# Editing a nanobody at its interface with Gar1

The target was Gar1, a component of the H/ACA RNA-protein complex.

Target sequence: MRRVGTVVRTAQGLAVLRADESDESHDTDDPDDRYRDEIGTPVLDDSLEEVGRVVDVFGPVDRPFLAVTPDDDVHLPSLVGGTLYAR

Starting nanobody, numbered sequentially along the chain: QVQLVESGGGMVQPGGSLRLSCAASGFTFSKYPMHWVRRAPGKGPEWVSTITGNGSSAYYADSVKGRFTISRDNAKNTLYLQMNSLKPEDTALYYCAKIDFDFGYGGEAYYYWGQGTQVTVSS

All structures and outcomes described here were computed from models of the interface, and none was measured.

## CDR3 and the edges of the site

Mutant G107E, assessed against the target, showed a predicted gain in affinity over the starting design. Gly107, in the binder's CDR3, had made no consistent contact, whereas Glu107 formed a backbone hydrogen bond with target Arg9. Replacing a flexible glycine may have steadied the loop for that bond. This mutant became the incumbent, the design on which further edits were made.

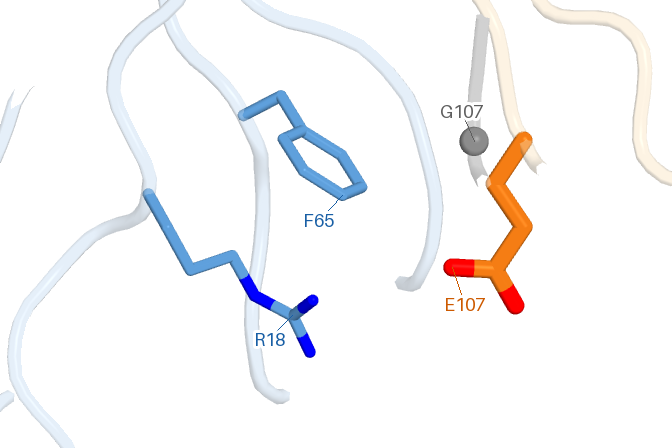
G107E beside target Arg18 and Phe65, with the old side chain gray, the new one orange and target residues blue. Each close-up shows one of several predicted models, with close polar atoms joined by dashes; only those that persist from model to model count as bonds in the text.

Together, K31Y, Y59F, G106D and Y110N were predicted to render the binder far less potent than the incumbent. The mutant could not be placed reliably on the target. Binder Lys31, Gly106 and Tyr110 had only grazed Gar1, but Tyr59 in CDR2 had hydrogen-bonded to the backbone of target Ile39 and rested against Ile39, Gly40 and Arg53. Losing its hydroxyl was a plausible cause, though that edit was not isolated.

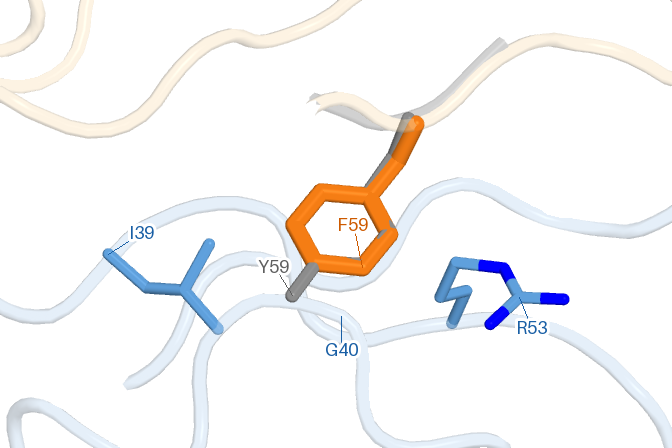
Y59F with target Ile39, Gly40 and Arg53.

With D100Q adopted, the target was expected to be held more tightly, and the edit was carried forward. Neither Asp100 nor Gln100 in CDR3 made a lasting contact with Gar1, so the contacts did not explain the gain.

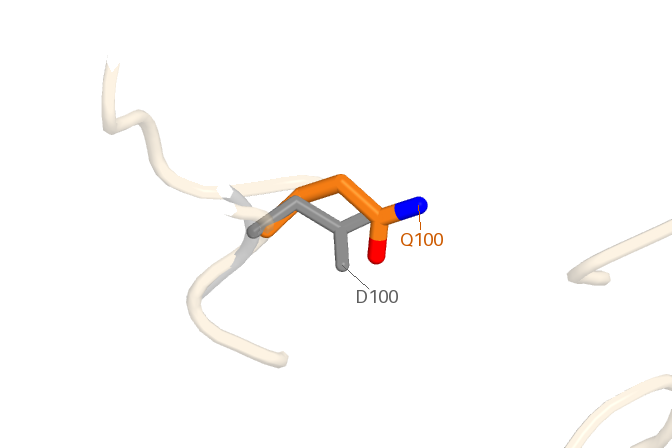
D100Q, with no target residue near enough to draw.

The mutant combining K31R, T50M, F103E and G106Q showed essentially no change in computed affinity and was set aside. In CDR2, Met50 reached target Ile39 as well as Val55, while binder Pro33 lost Ile39. In CDR3, Glu103 gave up the phenylalanine's packing against target Gly59 and Pro60. Binder positions 31 and 106 stayed peripheral. Gains and losses may have cancelled.

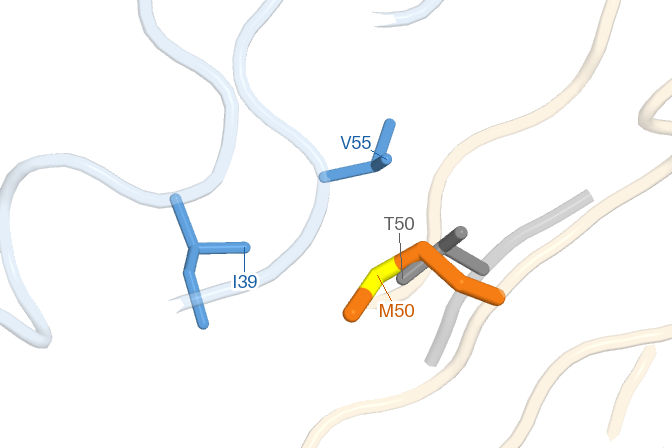
T50M with target Ile39 and Val55.

## Around target Val55, Phe58 and Gln12

F101V was predicted to leave the binder far less potent than the incumbent. Phe101 in CDR3 had covered target Phe58, Gly59, Pro60 and Phe65, and with valine no dependable binding mode emerged. Valine was probably too short to span this nonpolar patch, which in this design relied on the ring for much of its cover.

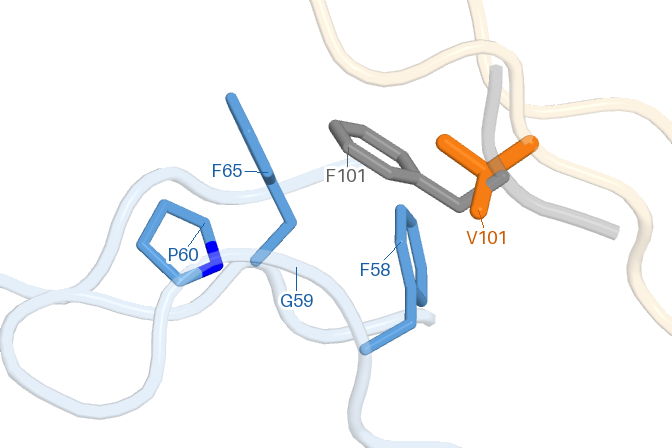
F101V with target Phe58, Gly59, Pro60 and Phe65.

Had T50V been adopted, the modelled hold on the target would have stayed about the same. Threonine and valine are similar in shape, and both lay against target Val55, suggesting that the hydroxyl at this CDR2 position mattered little.

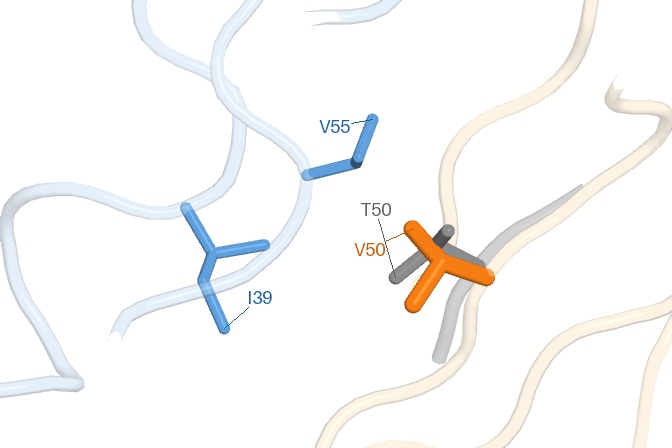
T50V with target Ile39 and Val55.

The mutant carrying N54G, S56D, I99L and Y110R showed a large predicted loss in affinity. The two CDR2 positions remained out of contact, Leu99 met target Asp56 and Phe58 as isoleucine had, and Arg110 lost a faint touch on target Gln12. Elsewhere, binder Glu108 gained a salt bridge to target Arg9 and binder Trp113 reached Gln12, but binder Asp62 approached target Asp72. Repulsion between those acids or leucine's different branching may have hurt, although the contacts identified no clear cause.

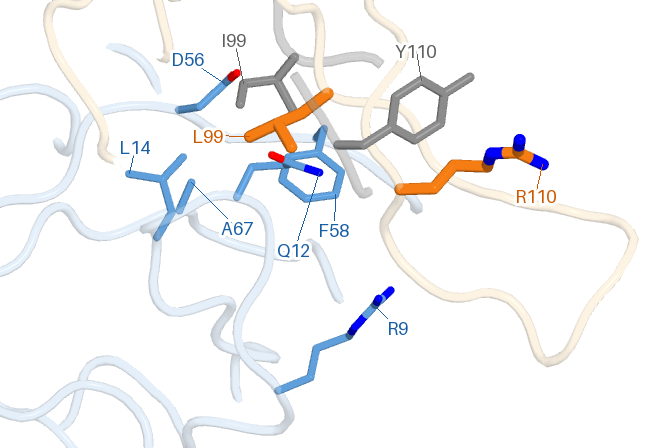
I99L and Y110R with target Arg9, Gln12, Leu14, Asp56, Phe58 and Ala67.

Y110Q was expected to make the binder less potent than the incumbent. Both side chains at this CDR3 position merely brushed target Gln12. Again binder Glu108 paired with target Arg9 while binder Asp62 neared the like-charged target Asp72, so the tyrosine may have helped indirectly, by influencing how the nanobody sat.

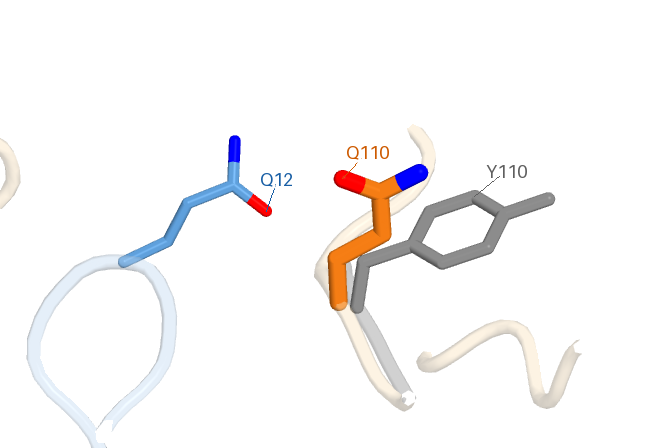
Y110Q with target Gln12.

With I99N, the target was predicted to be held far more weakly. Ile99 in CDR3 had pressed against target Asp56 and Phe58, and the mutant yielded no trustworthy complex. A polar amide was probably a poor substitute for a hydrocarbon beside the ring of Phe58, since burying an amide is costly unless it finds hydrogen-bond partners.

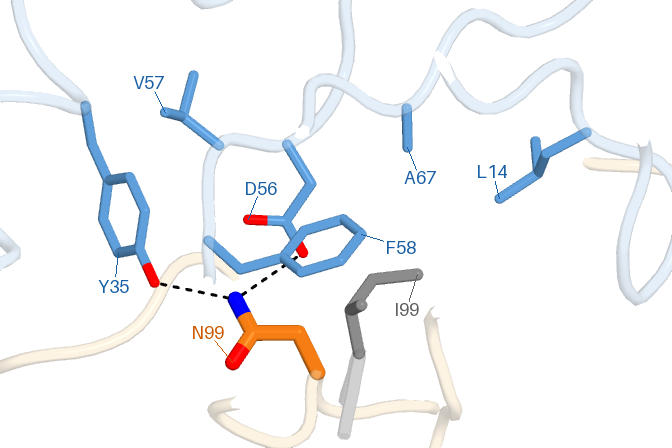
I99N with target Leu14, Tyr35, Asp56, Val57, Phe58 and Ala67.

Mutant F103L showed about the same computed affinity, and the incumbent stayed. Leu103 in CDR3 kept target Pro60 but released Gly59, and binder Glu107 lost its backbone bond to target Arg9. An aromatic ring here appeared dispensable.

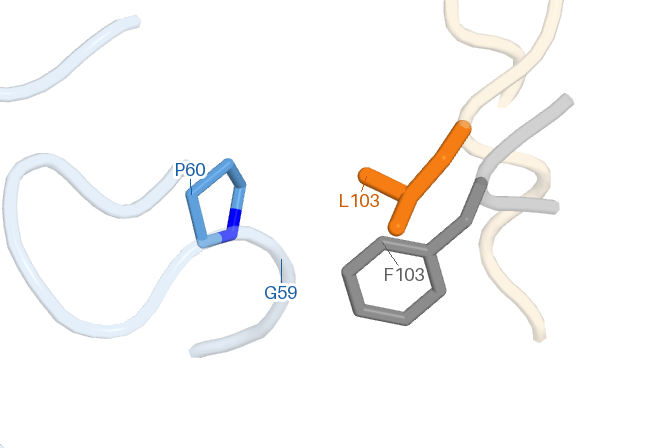
F103L with target Gly59 and Pro60.

K31L, S56Y, F101M and Y110F together were modelled as making the binder less potent than the incumbent. Binder positions 31, 56 and 110 had little or no contact before or after. Met101 retained target Phe58 and Phe65, but neither it nor binder Phe103 now reached Gly59 or Pro60. Uncovering that target loop may have caused the loss, though no single edit could be blamed.

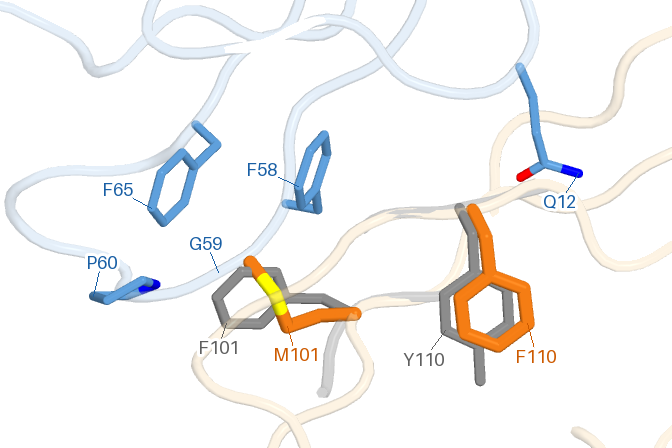
F101M and Y110F with target Gln12, Phe58, Gly59, Pro60 and Phe65.

## From target Ile39 to the Pro60 loop

Had P33A been adopted, the predicted grip on the target would have been far weaker. Pro33 in CDR1 had fitted against target Ile39 and Asp56, which alanine scarcely reached. The smaller residue apparently gave up that packing and offered nothing in exchange.

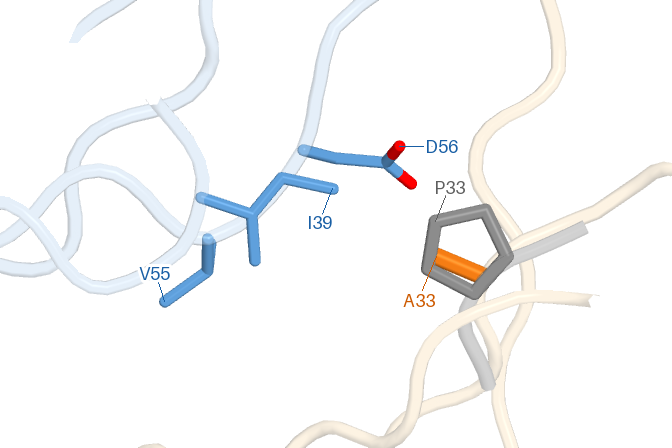
P33A with target Ile39, Val55 and Asp56.

Mutant Y59R showed a large loss in computed affinity. Binder Tyr59 had supplied a hydrogen bond to the backbone of target Ile39 and packing along Ile39, Gly40 and Arg53, whereas the mutant's placement was uncertain. Arginine probably could not reproduce that fit, and it would have brought a positive charge near target Arg53.

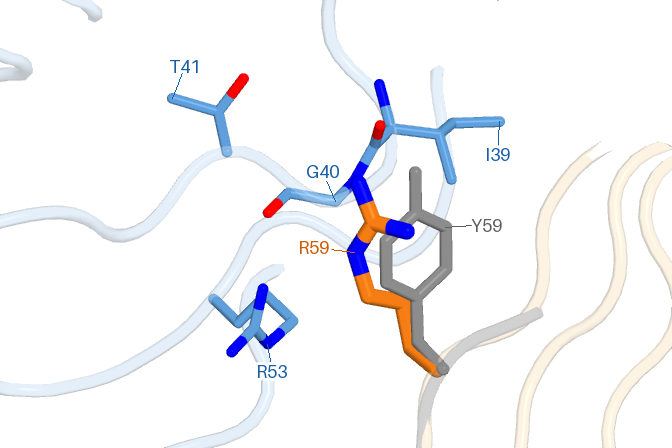
Y59R laid onto the incumbent's pose, with target Ile39, Gly40, Thr41 and Arg53.

P33N, T50V, F103D and G106W together were predicted to render the binder more potent, and this mutant became the incumbent. Asn33 let go of target Ile39 but stayed against Asp56 and hydrogen-bonded to it, which alanine's side chain could not do. Val50 only skimmed target Ile39 and Val55, and Asp103 made no stable contact where phenylalanine had met Gly59 and Pro60.

Meanwhile Trp106, replacing a glycine that had hardly touched target Arg9, spread across target Phe58, Gly59, Pro60 and Phe65, leaving binder Phe101 with only Phe58. Binder Asp62 gained a salt bridge to target Arg53, and binder Ala109 a backbone bond to target Arg9. The broad indole and the new polar bonds were plausible contributors, but the gain belonged to the four edits as a set.

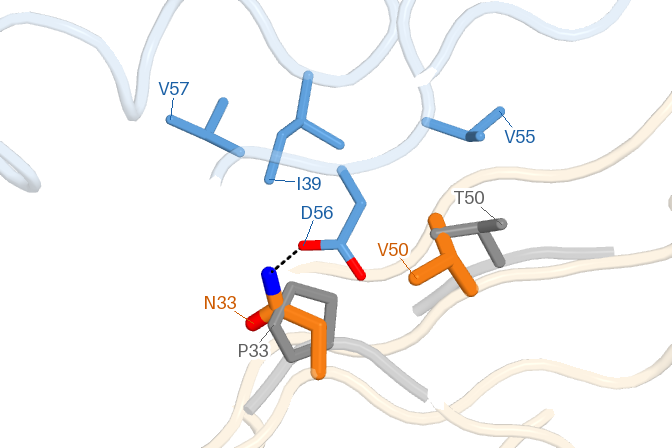
P33N and T50V with target Ile39, Val55, Asp56 and Val57.

With F101V made in this new incumbent, the target was expected to be held more tightly, and the edit was kept. Val101 preserved the contact with target Phe58, binder Trp106 moved off that residue, and binder Glu107 gained packing against target Val8. The same edit had earlier brought a large predicted loss. With Trp106 now covering the rest of the patch, a small hydrophobic residue probably sufficed at position 101 and may have eased crowding.

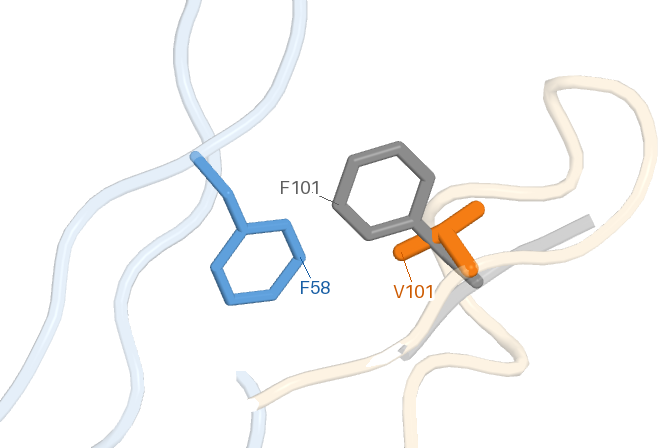
F101V with target Phe58.

## Contacts with target Gln12 and Asp56

Mutant Y111F showed a predicted loss in affinity against the incumbent. Phe111 in CDR3 kept the backbone hydrogen bond to target Gln12 and the contact with Leu14, but no longer packed against Gln12. Binder Glu107 gained contact with target Arg18, apparently without compensating. The tyrosine's hydroxyl may have helped seat the ring beside the polar glutamine.

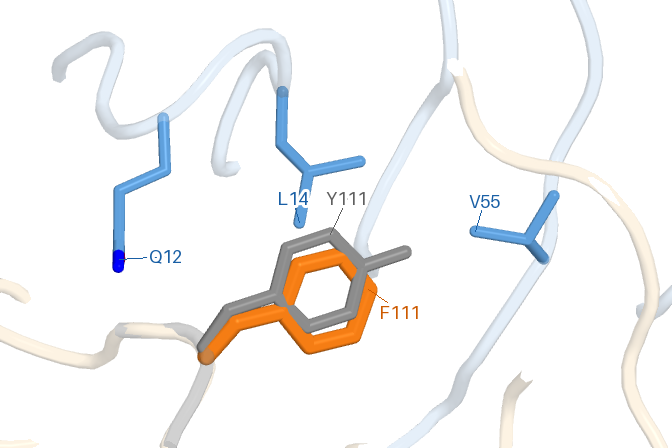
Y111F with target Gln12, Leu14 and Val55.

H35I was computed to leave the binder far less potent than the incumbent. His35 in CDR1 had nestled against target Val55 and Asp56 and hydrogen-bonded to Asp56, whereas isoleucine retained only Val55. Binder Asn33, Pro45 and Trp47 also lost packing against target Asp56, Gln12 and Val55, respectively. The target's carboxylate probably needed a polar partner here.

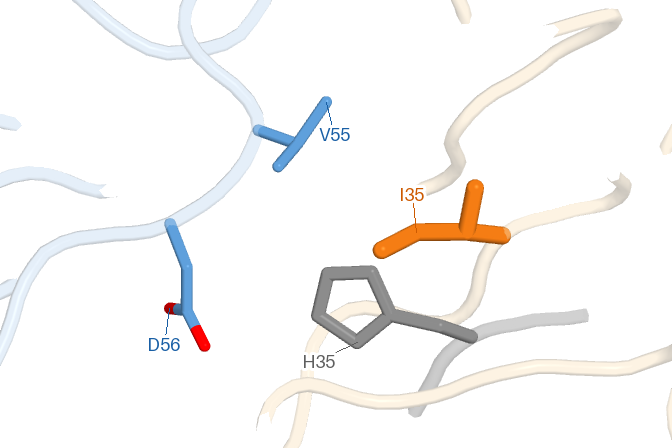
H35I with target Val55 and Asp56.

## The whole interface

The best design carried P33N, T50V, D100Q, F101V, F103D, G106W and G107E, and its predicted binding was far better than that of the starting nanobody.

Final sequence: QVQLVESGGGMVQPGGSLRLSCAASGFTFSKYNMHWVRRAPGKGPEWVSVITGNGSSAYYADSVKGRFTISRDNAKNTLYLQMNSLKPEDTALYYCAKIQVDDGYWEEAYYYWGQGTQVTVSS

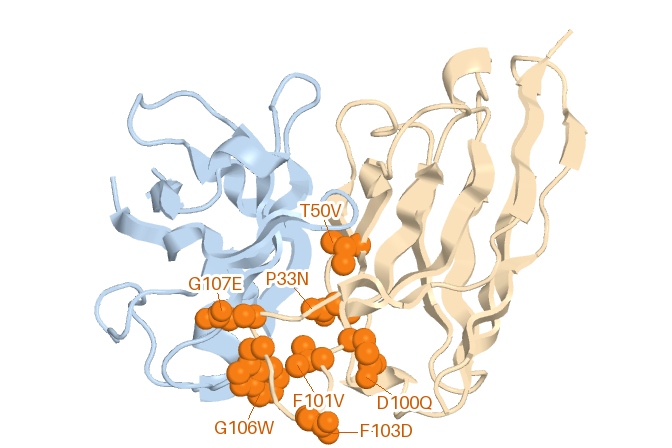
The final complex, with the target pale blue, the binder pale orange and side chains that differ from the start shown as orange spheres.

The predictions favored hydrogen-bonding side chains at binder positions 33 and 35, facing target Asp56, and hydrophobic ones at 99 and 101, against target Phe58. They also favored a large aromatic over target Gly59, Pro60 and Phe65, supplied first by binder Phe101 and later by Trp106. Tyrosine was preferred at binder position 59, beside target Ile39, and at 111, beside target Gln12. Around this core, the best design had backbone bonds from binder residues 107 to 109 to target Arg9, and salt bridges from binder Asp62 and Glu107 to target Arg53 and Arg18, respectively.

Binder positions 50 and 103 tolerated change. The predictions disfavored alanine at 33, a nonpolar replacement for His35, a polar one for Ile99, and giving up Tyr59, Tyr110 or Tyr111. They also argued against shrinking Phe101 unless another large side chain already covered its patch of the target.